# Side chains at the interface of a minibinder and a Variovorax cation transporter

The surface that the binder covered had two parts: a helical patch of hydrophobic and charged side chains with loops beside it, and a proline-rich loop further along the chain. It belonged to a cation transporter from Variovorax, of which the sequence used here may be a single domain.

Target sequence: MPTSTTPTFNTIAAILAQDFHLPPAQLRAEDVLDHLGLDRSGRLEFMFAVEDAFRLRIPGHRLDPREAGITLQQMCDAIDLDIDTVAESTLALQPPEGATMSQKFQVSGMSCNHCVTAVQNAVQAVDPKAQVTVDLETGHVDVLSTQPRQDLALAIENAGYRVE

Starting minibinder, 88 residues: SNYKNRIYLYDKNGNEKGYFDLDTAKFYYDGKEASRSEVEKYFRKYLLKAKRIIYIEKDGTEYHYDGEEMTYDQYSSFVDIVRIALNQ

This is the structural model for those sequences.
Amino acid sequence: MPTSTTPTFNTIAAILAQDFHLPPAQLRAEDVLDHLGLDRSGRLEFMFAVEDAFRLRIPGHRLDPREAGITLQQMCDAIDLDIDTVAESTLALQPPEGATMSQKFQVSGMSCNHCVTAVQNAVQAVDPKAQVTVDLETGHVDVLSTQPRQDLALAIENAGYRVE
Amino acid sequence: SNYKNRIYLYDKNGNEKGYFDLDTAKFYYDGKEASRSEVEKYFRKYLLKAKRIIYIEKDGTEYHYDGEEMTYDQYSSFVDIVRIALNQ
């Protein structure tokens, strides 16, 4: 009786019925998404469908769909809180934040330890905070940087080495 | 140069599985093009399975996102980019 009275619950139940083929009459607030058959990928897809239906974005620190043990009540609580606190411009979509990036290059023409220093200096001229690891035996160069791969590759090539 | 404003999606073997073209708002996957009404649906599907994501801006800047350990907010941000492009 009380399990079907909230508009938020009814909406997420409809999404589960439509997109995940779960009978809505059997859904309860205490049901756990995992136990309903949603694996990690399914919980992520469900969260995207929920955010689309309510035109909001639930921050991952408030509710992370990658984690197990999320109940339908927790979904409703997160939605209801965000609806009450959401600014009028929340429908404006934002570009992604930069991620920590690890970029790997296959580099030929490196024959000695001076080549390691030369590659490191070339990359760090583009990004002074880059962390560069060179394996002379394999020719692998690993770069941790926020700079574009193309700029890093060009820097290595300008130092006299070929990036394959 | 010929930089394309695109989001590329790669599988665990390094094979390109699809890309979204931000200039045309088209999504290409496994040799197919999603219909306009299904772009977001298929983009999300392939995004969640991707092991590596390369986002290339028009100026040639590349952002490389390796693996499934992205935060939910990072995944969400890519979906937001697709939604913005579709509303253009």

All structures and effects described here came from computation, and none was measured by experiment.

In the starting model, the binder's first helix laid R44 and L48 against the helical patch, around target F48. Its second helix reached the same patch through Y72 and V79, paired D80 and R83 with target R57 and D52, and continued to target P96. Strand residues Y55, Y63 and Y65 followed the proline-rich loop. Each candidate was built on the baseline, the best design up to that point, and compared with it. Substitutions always refer to the binder.

## The binder's second helix

The first candidate was E68K+S77M. Binder E68, in a loop, had only grazed target R40, while S77, in the second helix, had rested on target P96. The pair was predicted to weaken binding and was dropped. No reliable bound arrangement emerged, so there were no new contacts to read, and neither the charge reversal nor the longer side chain could be blamed individually.

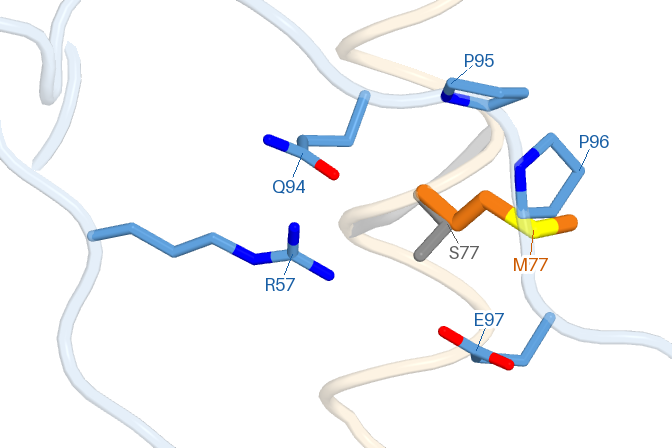
S77M, with the candidate laid onto the earlier design's pose, near target R57 and Q94 to E97; in the close-ups the old side chain is gray, the new one orange and the target's residues blue. Only one of the repeated predictions is pictured each time, with dashes for its possible hydrogen bonds; the description keeps to bonds found in a majority of the models.

S77W replaced the same small serine over target P96 with the largest aromatic side chain. It came out behind in the prediction. Again the binder could not be placed with confidence. Tryptophan often stacks well on proline, but there was no evidence that it did so in this setting.

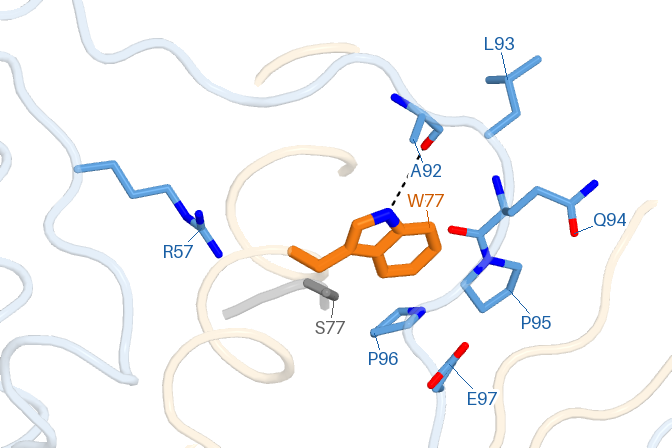
S77W beside target R57 and the stretch from A92 to E97.

Y75S removed an aromatic ring that lay at the fringe of target F48. This candidate was predicted to bind worse, leaving the starting design as the baseline. Its position on the target was uncertain too. So faint an original contact did not explain the loss, although the tyrosine may have helped support the binder's own helix.

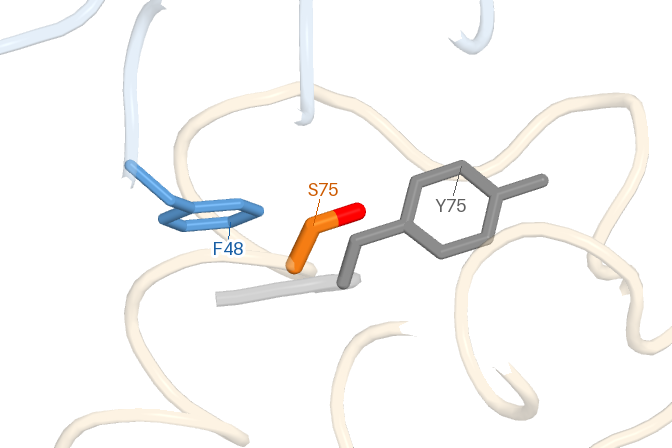
Y75S next to target F48.

V79R put a long, positive side chain in place of a valine that had packed against target F48. The substitution was predicted to strengthen binding and entered the baseline. The arginine kept the contact with F48 and added a salt bridge to target E51, despite coming near the like charge of target R57. Elsewhere, binder L22 met target L93. Arginine probably suited this spot because its hydrocarbon stem could cover the ring while its tip reached the neighbouring acid.

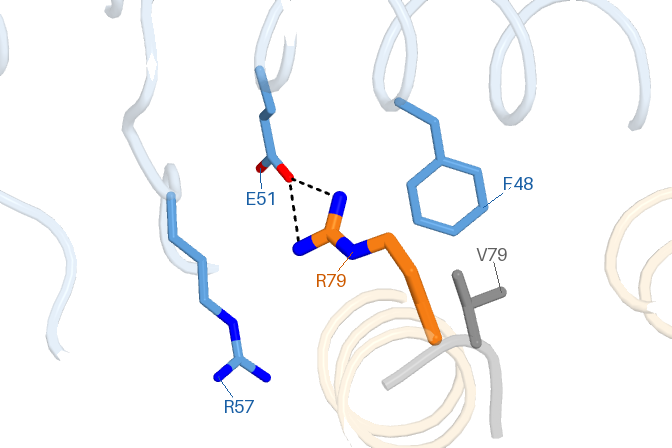
V79R among target F48, E51 and R57.

S77W was then tried on the baseline carrying R79, where the serine still sat on target P96. It was predicted to be damaging and was not kept. This time the model showed the tryptophan lying along target L93 to P96 and hydrogen bonding to the backbone of A92 and Q94. Binder R44, L48 and Q74 gained contacts, but L22, Y55 and F78 lost theirs with target L93, Q94 and P96, respectively. The ring may have gained its place at its neighbours' expense.

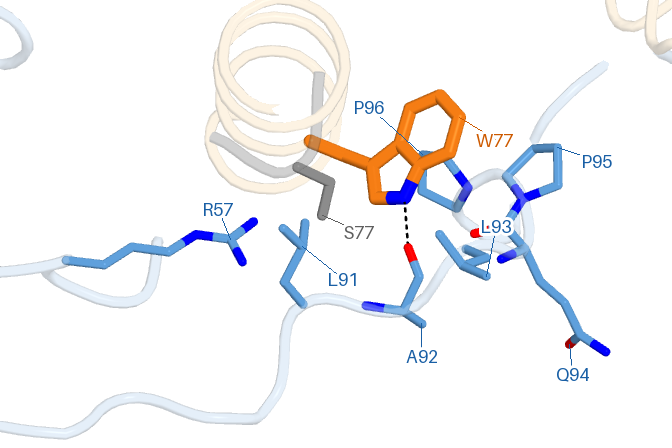
S77W with target R57 and the loop from L91 to P96.

S76A+S77W+I81R changed a cluster of positions on this helix. Binder S76 had brushed target F48, E51 and R57, S77 had lain on target P96, and I81 had packed against target L93 and P96. The combination came out ahead in the prediction, and all three substitutions were carried forward.

Binder A76 now packed against target R57. W77 covered target L91 and Q94 to P96, again with hydrogen bonds to the loop backbone, while R81 only skimmed target L91. Binder R44 gained a salt bridge to target D52, though L22, Y55 and E57 lost contacts with the loop. Since W77 alone had fallen behind on the same baseline, one or both companions made the difference. Perhaps removing the branched isoleucine let the loop settle around the tryptophan, or alanine steadied the helix, but these effects were not separated.

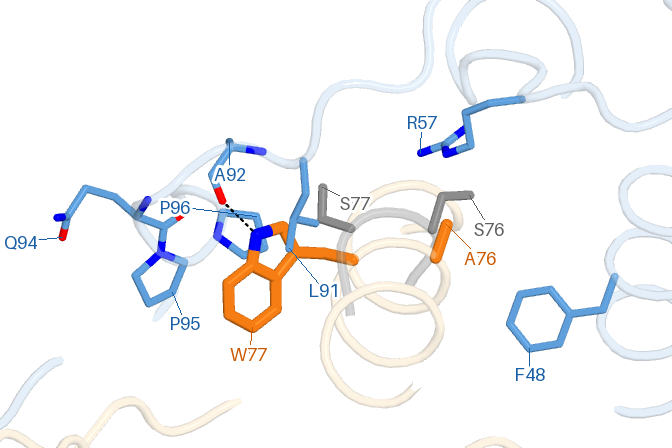
S77W and S76A, with target F48, R57, L91, A92 and Q94 to P96.

## The helical patch and its rim

R79I exchanged the arginine that lay on target F48 and paired with target E51 for a branched hydrophobic residue. Predicted binding weakened greatly, so R79 stayed. Isoleucine still touched F48 but could not form the salt bridge, and binder Y55, Y63 and H64 lost contacts along the proline-rich loop. Both valine and isoleucine had now trailed arginine, which suggested that this position benefited from reach and positive charge as well as packing.

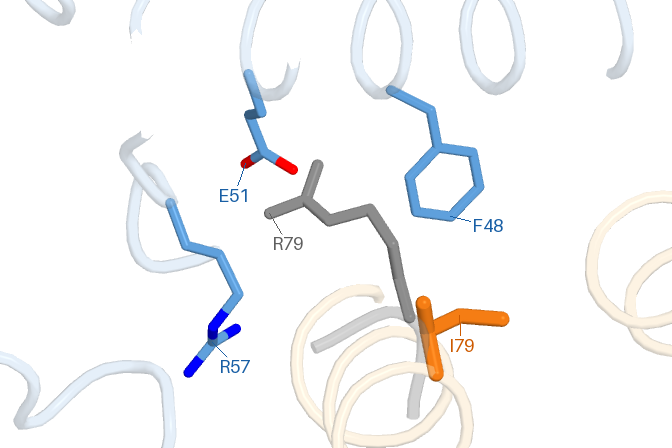
R79I facing target F48, E51 and R57.

M70R+T71E altered the loop leading into the second helix. The backbone of binder M70 had hydrogen bonded to target R40 and R66, and T71 had packed against R66. The candidate was predicted to bind worse and was set aside. R70 retained only the bond to R66, E71 scarcely reached that residue, and binder G67 lost its backbone bond to target R40. The new glutamate formed no salt bridge, and the pair may have disturbed a loop that relied on its backbone to meet the target.

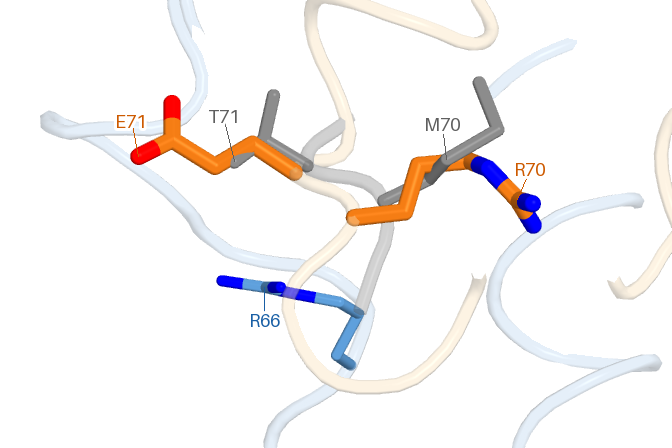
M70R and T71E near target R66.

R44W+L48M+E57D involved the first helix and a strand. Binder R44 had packed on target F48 and paired with target D52, binder L48 had contacted target L44, E45 and F48, and binder E57 had been marginally in touch with target P95. The prediction put this candidate far behind the baseline. W44 lay against target E45 and F48 with no salt bridge, M48 shifted toward target S41 and L44, and D57 made no stable contact. Binder W77 also lost target L91. Losing the charge pair and the leucine's fit on F48 was a plausible cause, though no substitution was tested alone.

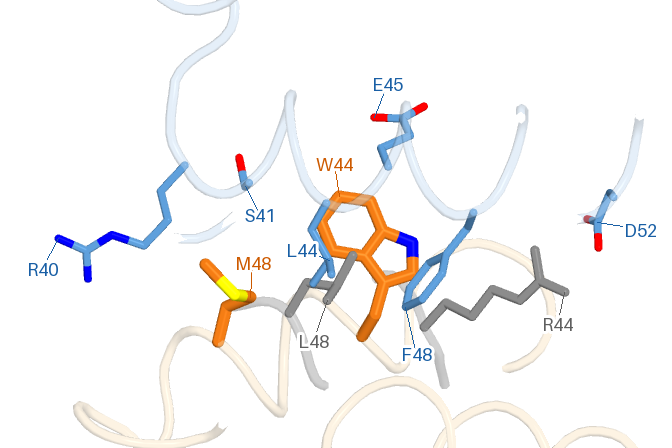
L48M and R44W against target R40, S41, L44, E45, F48 and D52.

G67D added an acidic side chain to a loop glycine whose backbone hydrogen bonded to target R40. It was predicted to be advantageous and joined the baseline. The backbone bond persisted, while the one from binder M70 to R40 disappeared. With no new salt bridge, the contacts did not account for the gain. General attraction to the nearby arginine or a less flexible loop might have contributed.

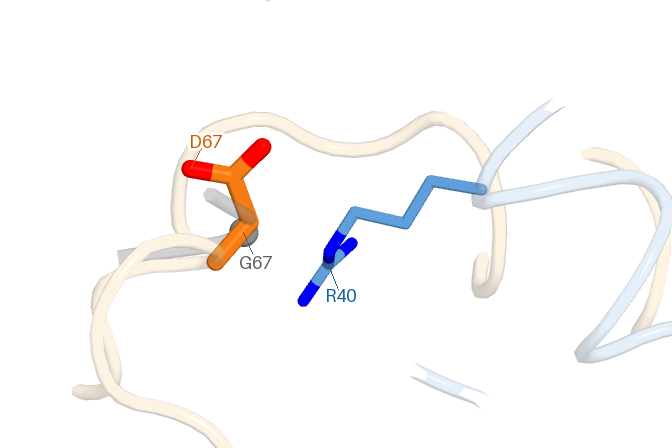
G67D beside target R40.

## Around target R57 and the binder's edge strand

A76Y placed a large ring where the alanine had sat against target R57. It was predicted to be severely damaging and was discarded. No dependable pose was found. Serine and alanine had both been accommodated, so the likeliest reading was that the helix ran too close to the target here to admit a tyrosine.

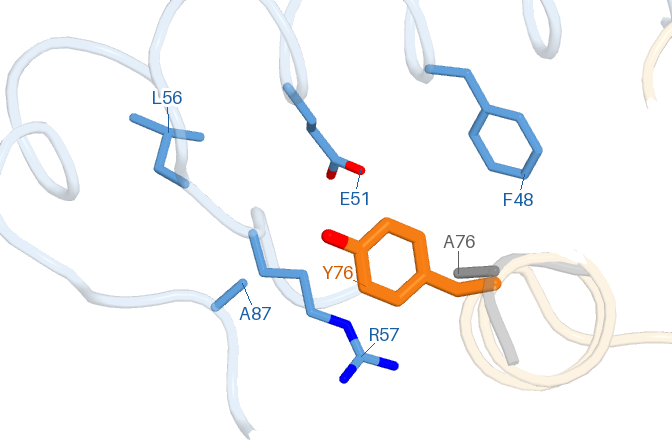
A76Y surrounded by target F48, E51, L56, R57 and A87.

Y63R changed a strand residue that had packed against target P95, A99 and M101. The substitution was predicted to be tolerated, with essentially no change, and the baseline kept its tyrosine. Arginine touched the same target residues, suggesting that this contact did not specifically require an aromatic ring.

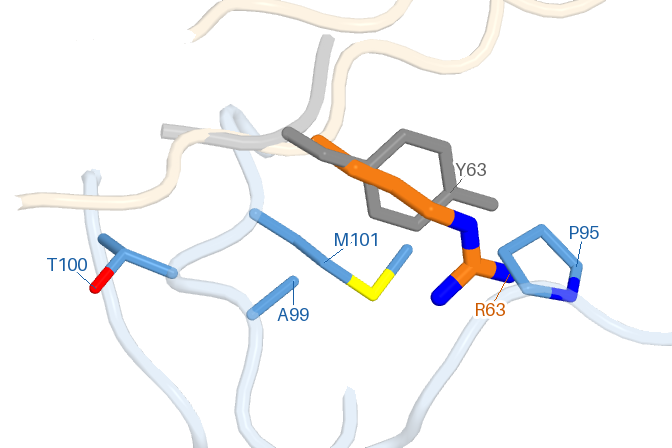
Y63R along target P95, A99, T100 and M101.

K49N+E62Y+R83N was spread across the interface. Binder K49 had lightly touched target S41, E62 had packed on target S102 and shared a backbone hydrogen bond with it, and R83 had formed a salt bridge with target D52. This candidate was predicted to bind much worse and was not retained. N49 remained peripheral, and Y62 kept the S102 contacts while extending to target K104. N83, however, had no lasting partner, and binder W77 lost target L91. The missing salt bridge was the most evident suspect, although the joint change could not establish that.

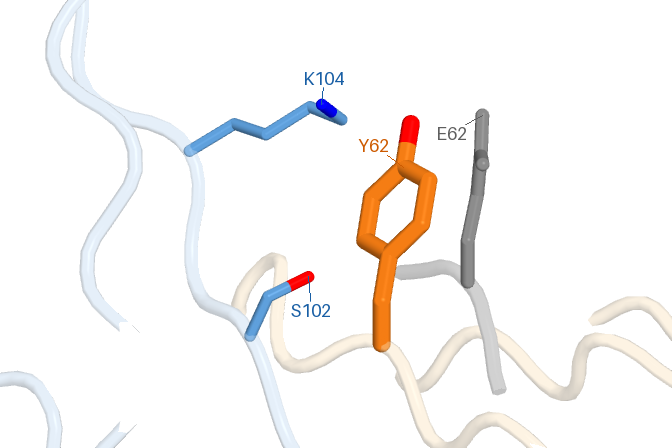
E62Y with target S102 and K104.

Y72L+D73E affected the start of the second helix. Binder Y72 had nestled among target L44, M47, F48, E51 and P65 and hydrogen bonded to E51. D73 had paired with target R57 and bonded to the backbone of target G60. Together the substitutions were predicted to weaken binding sharply, and both were dropped. Leucine reached only M47 and F48, while glutamate made just a glancing contact with G60. Binder D80 took over the pairing with R57, but R44 and M70 lost their polar links to target D52 and R66. Apparently the smaller hydrophobe underfilled the site, the longer acid misplaced its charge, or both.

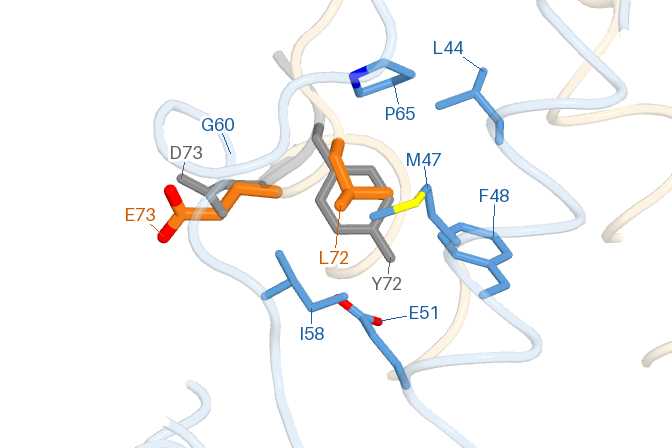
Y72L and D73E among target L44, M47, F48, E51, I58, G60 and P65.

D73P changed only the aspartate that linked target R57 and G60. It came out far behind in the prediction. Proline packed against G60 but made neither polar interaction, and binder A76 lost its contact with target R57. Binder D80 again paired with R57, evidently without making up the loss. As with glutamate, the result suggested that a short acid had the right geometry here, although proline may also have altered the helix.

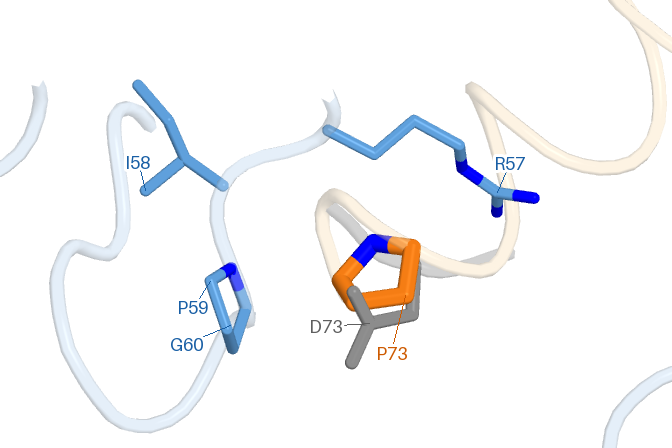
D73P next to target R57, I58, P59 and G60.

Y63H+I84R replaced the tyrosine lying on target P95, A99 and M101 and an isoleucine that had packed against target A92. The pair was predicted to strengthen binding and became the baseline. H63 touched only P95, R84 packed against target L91, and binder E62 lost its packing on target S102. These contacts offered no clear explanation, and neither substitution could be credited alone.

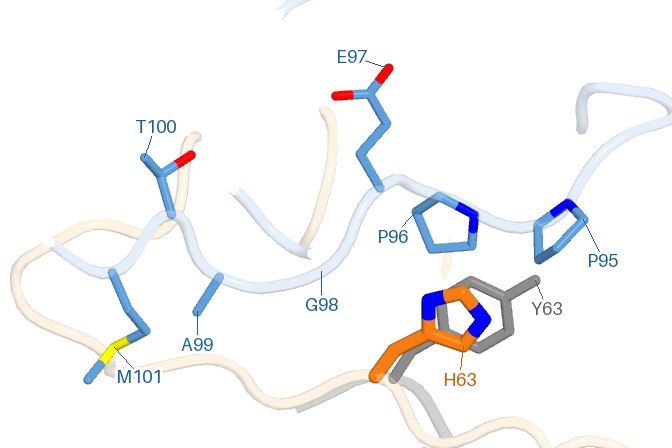
Y63H beside the target loop from P95 to M101.

## The whole interface

The best design carried Y63H+G67D+S76A+S77W+V79R+I81R+I84R. It was predicted to bind far better than the starting design, and its interface was modelled with confidence.

Final sequence: SNYKNRIYLYDKNGNEKGYFDLDTAKFYYDGKEASRSEVEKYFRKYLLKAKRIIYIEKDGTEHHYDDEEMTYDQYAWFRDRVRRALNQ

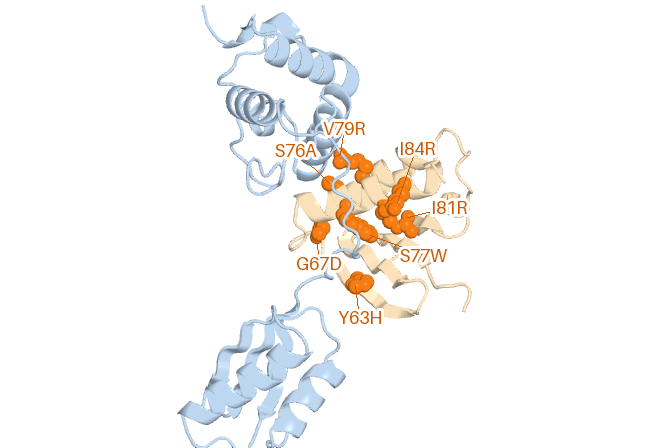
The whole final complex, with the target pale blue, the binder pale orange and the side chains that differ from the start as orange spheres.

On the helical patch, the predictions favored covering target F48 while pairing with the acids around it. Binder L48 and Y72 supplied packing, R79 combined packing with a salt bridge to target E51, and R44 and R83 met target D52. Of these, only position 79 was tested alone. Beside target R57, the preference was for a short acid at binder position 73 and a small residue at 76, and near target R40 it was for aspartate at 67.

On the proline-rich loop, the predictions favored tryptophan at binder position 77, but only in the company of A76 and R81. Binder R81 and R84 lay against target L91, and position 63 accepted varied side chains. They disfavored bulk at 76, proline at 73, a short hydrophobe at 79 and serine at 75, along with combinations that shrank Y72, altered M70 and T71, or removed the arginines facing target D52.